The surface this binder covers is largely helical, with exposed hydrophobic side chains set among polar ones and loops along its edges. It belongs to a DUF3303 domain-containing protein from Desulfobotulus. The structures and binding effects we will discuss were all predicted by computation, and none was measured.

Here is the target: MQNIEIIRICAFNEASREEAVIKAREVIETCHNGGEGVAIWTSTDQSTDMLILLKRKGDIPIKSYSMEGLQIADYFSRFGWISHSLWQDIAPMEEKTSG

And here is the starting nanobody: QVQLVESGGGLVQAGGSLRLSCAASGRTFSELTLGWFRQAPGKEREFVAVVLAITGRTDYAHSVKGRFTISRDNAKNTVYLQMNSLKPEDTAVYYCAVYDIFSSGGLAIYWGQGTQVTVSS

Predicted starting complex, target first:
Amino acid sequence: MQNIEIIRICAFNEASREEAVIKAREVIETCHNGGEGVAIWTSTDQSTDMLILLKRKGDIPIKSYSMEGLQIADYFSRFGWISHSLWQDIAPMEEKTSG
Amino acid sequence: QVQLVESGGGLVQAGGSLRLSCAASGRTFSELTLGWFRQAPGKEREFVAVVLAITGRTDYAHSVKGRFTISRDNAKNTVYLQMNSLKPEDTAVYYCAVYDIFSSGGLAIYWGQGTQVTVSS
Repeated sequence: MQNIEIIRICAFNEASREEAVIKAREVIETCHNGGEGVAIWTSTDQSTDMLILLKRKGDIPIKSYSMEGLQIADYFSRFGWISHSLWQDIAPMEEKTSG
Repeated sequence: QVQLVESGGGLVQAGGSLRLSCAASGRTFSELTLGWFRQAPGKEREFVAVVLAITGRTDYAHSVKGRFTISRDNAKNTVYLQMNSLKPEDTAVYYCAVYDIFSSGGLAIYWGQGTQVTVSS
């Protein structure tokens, strides 16, 4: 069972999203786990939108935001509107490498 | 570096109130996410409350929601925890904490020395 925490950023404009992506990469570099459990996604059809995904470890369903997620959402609010949410995979299918 | 000094702990009867304070120094206080944790004897340290740096949004552990209020005073470099309707299970050492997502090694937590809160039944 997979649990993820998503911080969706709707940046004020394309330039703000560009700056947000740079800062998100800096967060990953400072974690020293090589960004393990963190992913950054940019929207291909909405040039202002991006996601920061936090993989939550554990078999117990997550019912509260992580401190890491709260700080990320707080920091990135300077770039736009934030939607912060918790998700669980209800039909897990093992993802295979490249295929 | 951040130095944190907690105060305001003590002995109180169940149903009573206490206000904890934490003075922070060493970095620009208004840029810090600040929180409170506690550790009861024989238990792991647990989250109590947080106040975020930019938005000022607060969040609480379920067990204290509605009874405890975190606040900050950036002019005095101080974070507070107002604890109302105290219960014996709130007995613990309370720690002030600071978070920084840009610190070396990821999100870092700096801790104070703690202040004892004891709630008699």

Numbering runs sequentially along each chain, without an antibody scheme. At the start, the binder's CDR2 hydrogen-bonded to target Asp74, while binder Phe47, Val50 and Tyr99 surrounded target Met67. CDR3 lay across target Val27 and Tyr75, its backbone bonded to target Thr30.

## Step 1: CDR2 and CDR3

G56R, Y99V and S104H together scored below the start. Binder Tyr99 had rested against target Met67 and Gln71, while the other two positions only grazed the surface. Valine may have been too short, but the variant could not be placed reliably, so its contacts remained unknown.

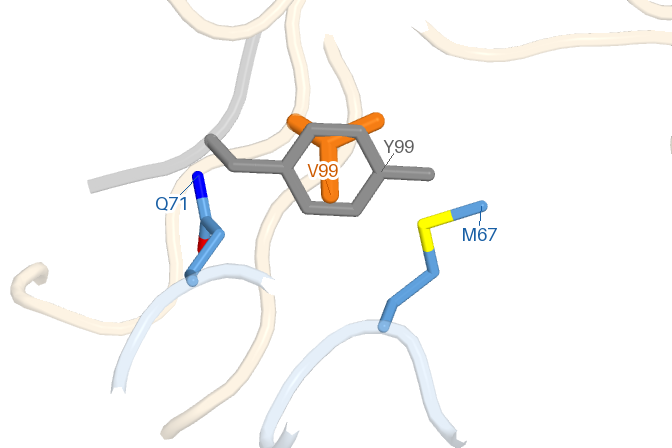
Y99V beside target Met67 and Gln71, with the old side chain gray, the new one orange and target residues blue. Here and below, any dashes link polar atoms that lie close in one sampled model; some don't hold up in repeat predictions, and the text doesn't count them.

## Step 2: Position 105

G105H alone was predicted to be strongly deleterious. The binder's glycine had bonded backbone to backbone with target Thr30, and with histidine no dependable complex emerged. So close an approach probably left little room for a ring.

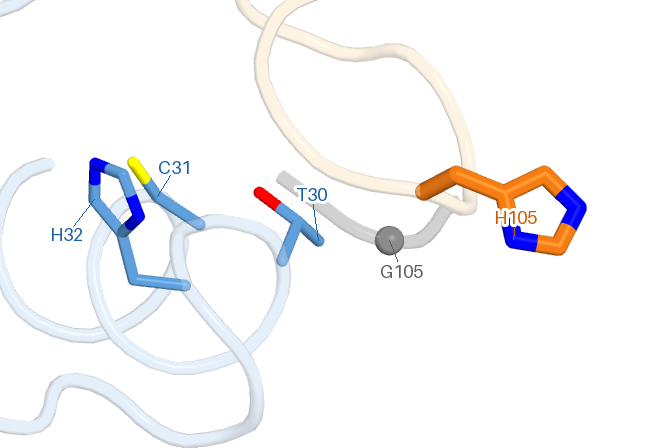
G105H near target Thr30, Cys31 and His32.

## Step 3: Position 102

F102Y scored far below the start. Binder Phe102 had lain against target Val27 and Tyr75, and adding just a hydroxyl left the binding mode uncertain. Burying that polar group may have been costly.

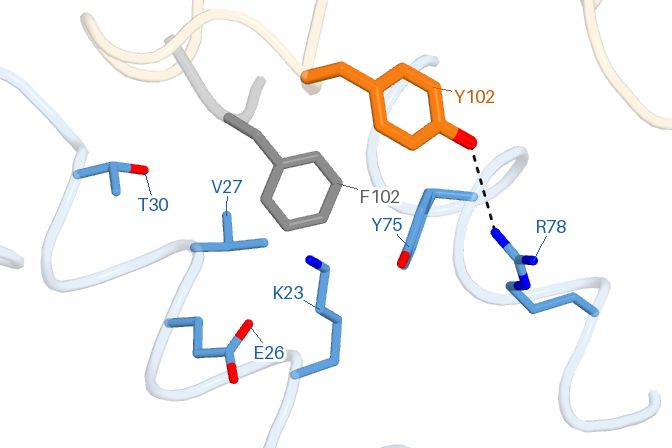
F102Y among target Lys23, Glu26, Val27 and Tyr75.

## Step 4: Tyrosines and arginines

For R57Y, F102Y and G105R, the predicted effect was negative. Binder Arg57 had leaned on target Tyr65, and the other substitutions altered the CDR3 positions we just examined. Without a trustworthy model, their contributions could not be separated.

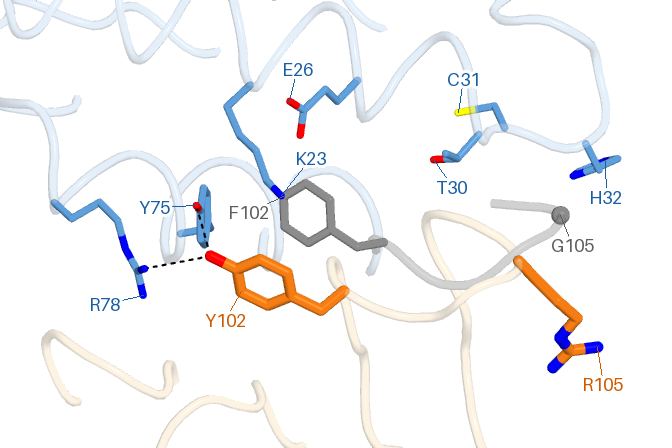
F102Y and G105R near target Lys23, Thr30, His32 and Tyr75.

## Step 5: Three glutamates and a threonine

V50E, Y99T, S103E and G105E scored far below the start, with no settled orientation. Binder Val50 and Tyr99 had covered target Met67, and the other two sat by target Thr30. A carboxylate beside methionine was plausibly a poor match, since burying charge costs hydration.

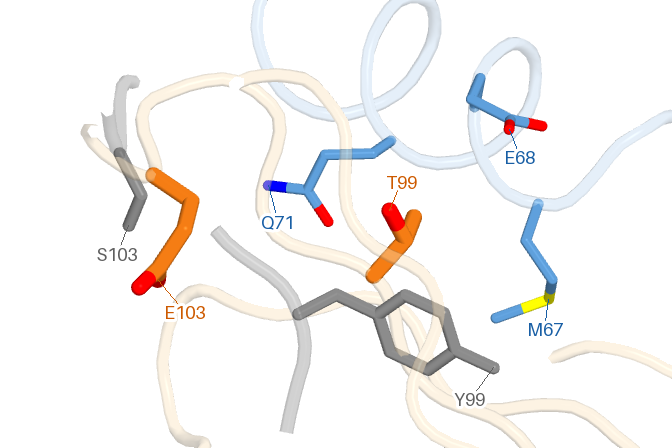
Y99T and S103E with target Met67, Glu68 and Gln71.

## Step 6: Position 103

S103W had a negative predicted effect. Binder Ser103 had only brushed target Thr30, and the variant gave no reliable complex, so the contacts offered no explanation. The start remained the best design so far.

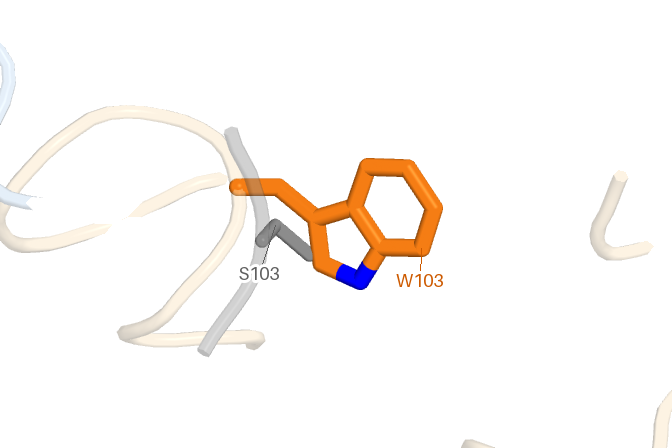
S103W, with no target residue close enough to draw.

## Step 7: Three aromatics and a serine

D59Y, Y99F, S103W and G105S scored above the start, and all were carried forward. Where binder Asp59 had skimmed target Leu70, tyrosine lay against both Leu70 and Tyr65, suggesting that a ring suited this hydrophobic patch. Binder Phe99 retained target Met67 and Gln71, while binder Trp103 and Ser105 made no consistent contact. This step alone could not apportion credit.

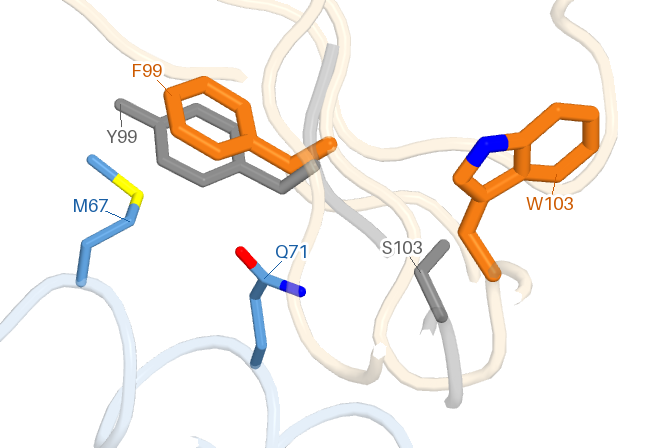
Y99F and S103W with target Met67 and Gln71.

## Step 8: Position 54

I54N, in CDR2, was predicted to be beneficial and joined the best design so far. Asparagine preserved isoleucine's backbone hydrogen bond and packing with target Asp74, but traded contact with target Tyr75 for a hydrogen bond to target Arg78. An amide, able to donate and accept, seemed well matched to this charged corner.

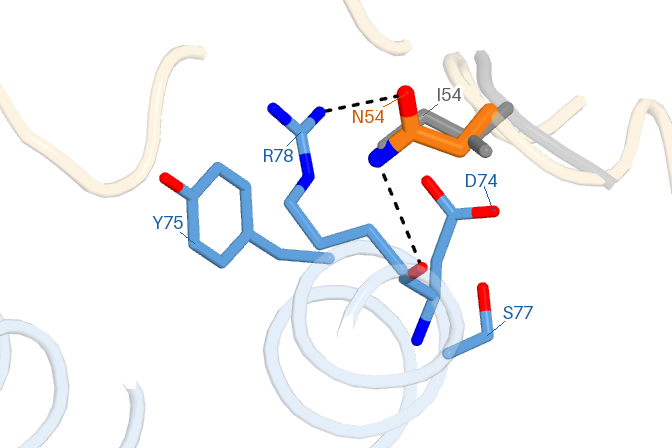
I54N beside target Asp74, Tyr75, Ser77 and Arg78.

## Step 9: All three CDRs

T33S, Y59N, D100G and S104M scored far below the best design so far. Of these binder positions, only Tyr59 had made substantial contact, with target Tyr65 and Leu70. Losing its ring may have mattered, though the new arrangement was too uncertain to tell.

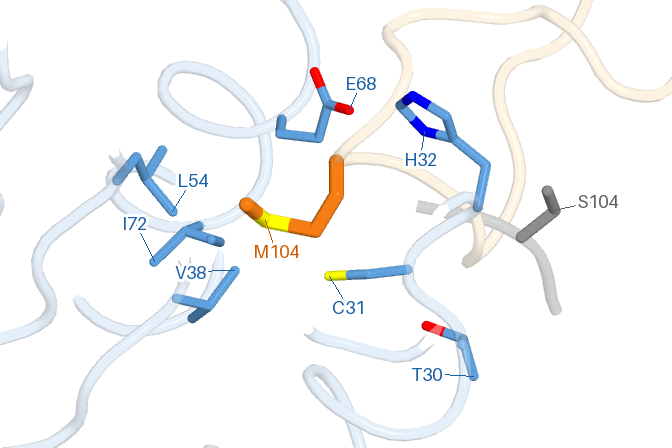
S104M, laid onto the earlier design's pose, near target Thr30, Cys31, His32 and Glu68.

## Step 10: Leucine at 102

The predicted effect of F102L was strongly negative. Leucine still touched target Val27 and Tyr75 but no longer reached target Lys23 and Glu26. Although binder Leu107 gained contact with target Glu68, the patch apparently needed a broader side chain at 102.

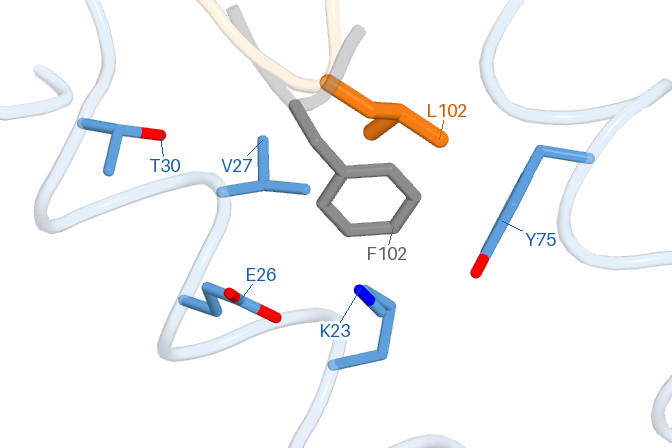
F102L among target Lys23, Glu26, Val27 and Tyr75.

## Step 11: Positions 54, 99, 103 and 105

N54K, F99V, W103S and S105G were predicted to be strongly deleterious, and no convincing complex formed. Lysine may have been repelled by target Arg78, and valine offered less surface to target Met67. Binder Ser105, by now modelled bonding to target Thr30 and touching Cys31, was also replaced.

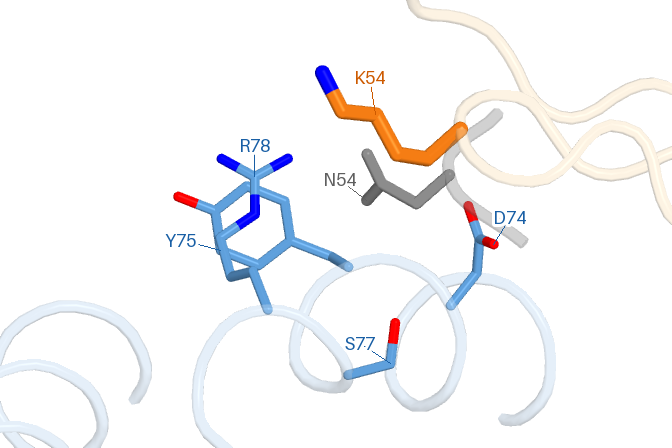
N54K near target Asp74 and Arg78.

## Step 12: Positions 53, 54, 59 and 99

A53L, N54S, Y59R and F99H scored far below the best design so far. They added bulk where the binder's backbone met target Asp74, removed the amide facing target Arg78, and made two packing residues more polar. Any could have contributed, as the placement was unresolved.

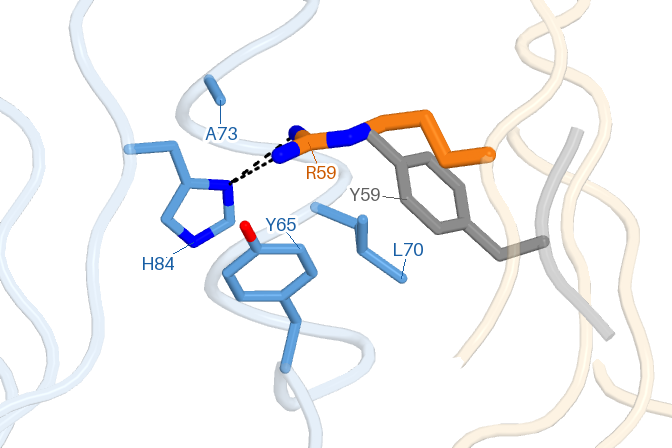
Y59R near target Tyr65, Leu70, Ala73 and His84.

## Step 13: Backbone contacts

For A53P, N54G, T55S and G106D, the predicted effect was strongly negative. The binder's backbone at 53 to 55 had bonded to target Asp74, and at 106 to target Gln71. Proline lacks a backbone NH and might have disrupted that network, but no dependable model showed it.

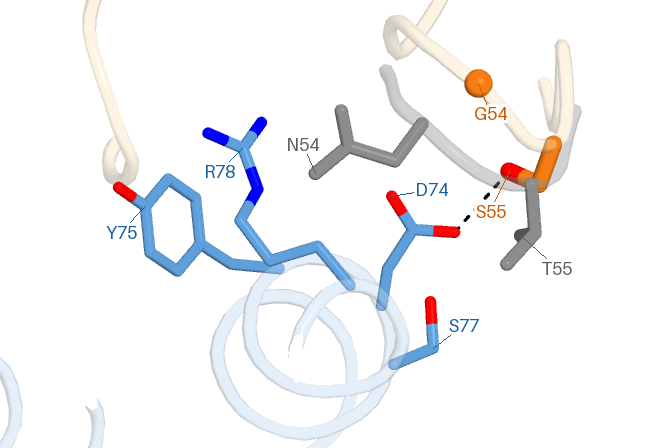
N54G and T55S beside target Asp74, Tyr75, Ser77 and Arg78.

## Step 14: The middle of CDR3

F102W, S104Q and S105E scored far below the best design so far. Binder Trp102 held target Lys23, Val27 and Tyr75 but missed Glu26, and binder Gln104 met target His32. Binder Glu105 lost the backbone bond to target Thr30, while binder Ile101 left target Val27, suggesting a displaced loop.

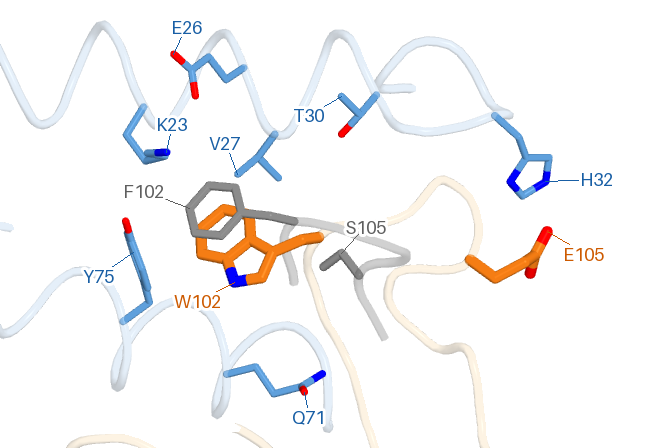
F102W and S105E with target Lys23, Val27, Thr30, His32 and Tyr75.

## Step 15: Larger side chains

G56V, F99Y, I101W and G106A were predicted to be strongly deleterious. Binder Trp101 reached further, to target His32, Glu68 and Ile72, but lacked isoleucine's backbone bond to target Thr30. Binder positions 99 and 106 both lost target Gln71, binder Phe47 lost target Met67, and binder Val56 stayed marginal. Extra bulk may have unseated the neighbouring contacts.

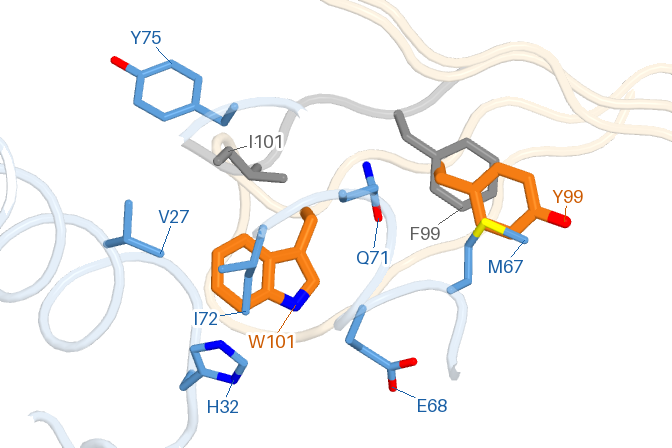
I101W and F99Y among target Val27, His32, Met67, Glu68, Gln71 and Ile72.

## Step 16: Position 99

F99Y alone scored far below the best design so far. Both rings lay against target Met67 and Gln71, so the contacts did not explain the gap, though burying a hydroxyl might. This reversal isolated one substitution from step 7 and supported phenylalanine here.

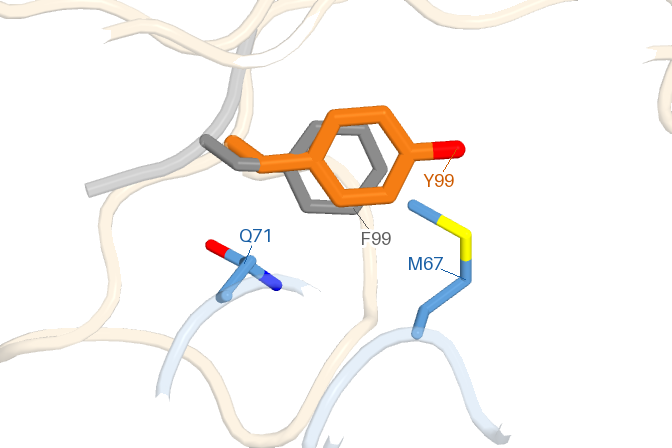
F99Y beside target Met67 and Gln71.

## Step 17: Position 53

A53G had a strongly negative predicted effect. Its backbone bond to target Asp74 survived, but binder Asn54 switched from target Arg78 to Ser77. A salt bridge from binder Glu31 to target Arg78, and binder Thr33 settling against target Gln71, did not compensate. Glycine may have made CDR2 too flexible.

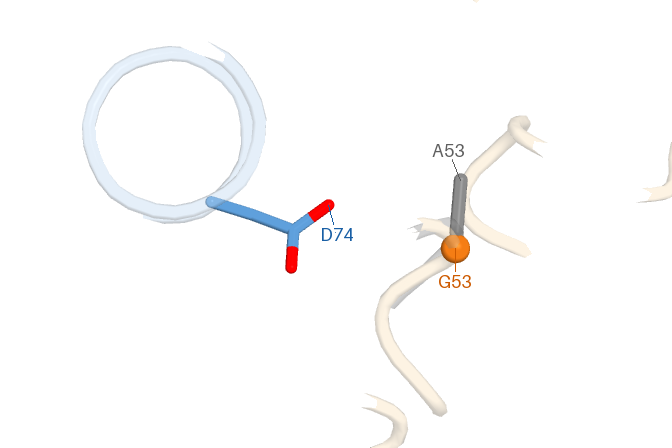
A53G beside target Asp74.

## Step 18: Small residues

A53T, S104G and G106S scored far below the best design so far. Binder positions 53 and 106 lost their backbone bonds to target Asp74 and Gln71 respectively, and binder Thr55 stopped packing against that aspartate. Position 104 stayed peripheral. Even modest additions may have crowded these close approaches.

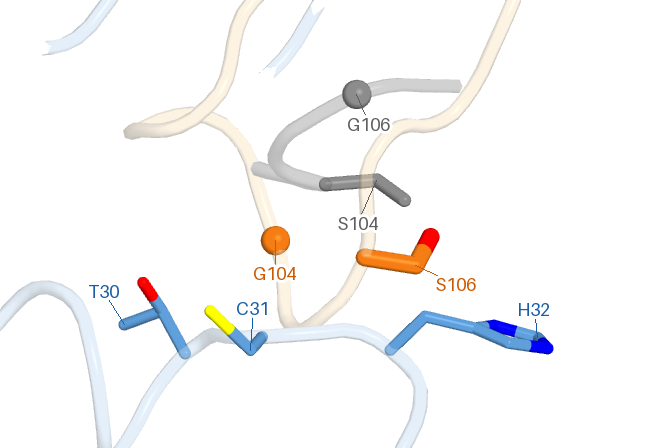
G106S and S104G near target Thr30, Cys31 and His32, with the old binder laid onto the new pose.

## Step 19: Positions 102, 107 and 109

F102W, L107E and I109K scored above the best design so far and were kept. Binder Trp102 covered target Lys23, Glu26, Val27 and Tyr75, as phenylalanine had. Binder Glu107 only grazed target His32, where leucine had packed, and position 109 still lacked a consistent partner. New backbone bonds joined binder Ser104 to target Gln71 and binder Ser105 to target Glu68. CDR3 may have settled more closely, but no single substitution could be credited.

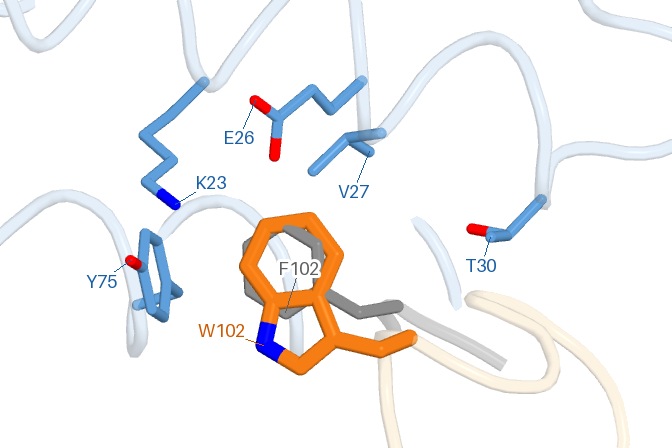
F102W among target Lys23, Glu26, Val27, Thr30 and Tyr75.

## What this target wants

Step 19 gave the overall best design, which scored far above the start and carried I54N, D59Y, Y99F, F102W, S103W, G105S, L107E and I109K.

Here is its sequence: QVQLVESGGGLVQAGGSLRLSCAASGRTFSELTLGWFRQAPGKEREFVAVVLANTGRTYYAHSVKGRFTISRDNAKNTVYLQMNSLKPEDTAVYYCAVFDIWWSSGEAKYWGQGTQVTVSS

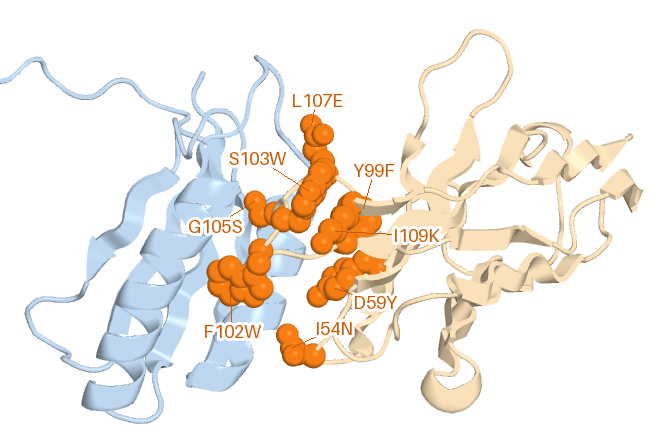
The final complex, with the target pale blue, the binder pale orange and side chains that differ from the start as orange spheres.

The predictions favored hydrophobic cover for target Met67 from binder Phe47, Val50 and Phe99, with binder Leu52 and Tyr59 against target Leu70. Over target Val27, they favored binder Ile101 and a broad aromatic at 102, either phenylalanine or, alongside its step 19 partners, tryptophan.

They also favored close backbone hydrogen bonding. Binder Ala53, Asn54 and Thr55 surrounded target Asp74, with the asparagine reaching target Arg78, while small residues at binder 104 to 106 accompanied CDR3's approach to target Thr30, Glu68 and Gln71.

The clearest things to avoid, each tried alone, were tyrosine at binder 99 or 102, leucine at 102, glycine at 53 and histidine at 105. Charged residues at 105 also fared poorly in the predictions, though they were tried only in combination.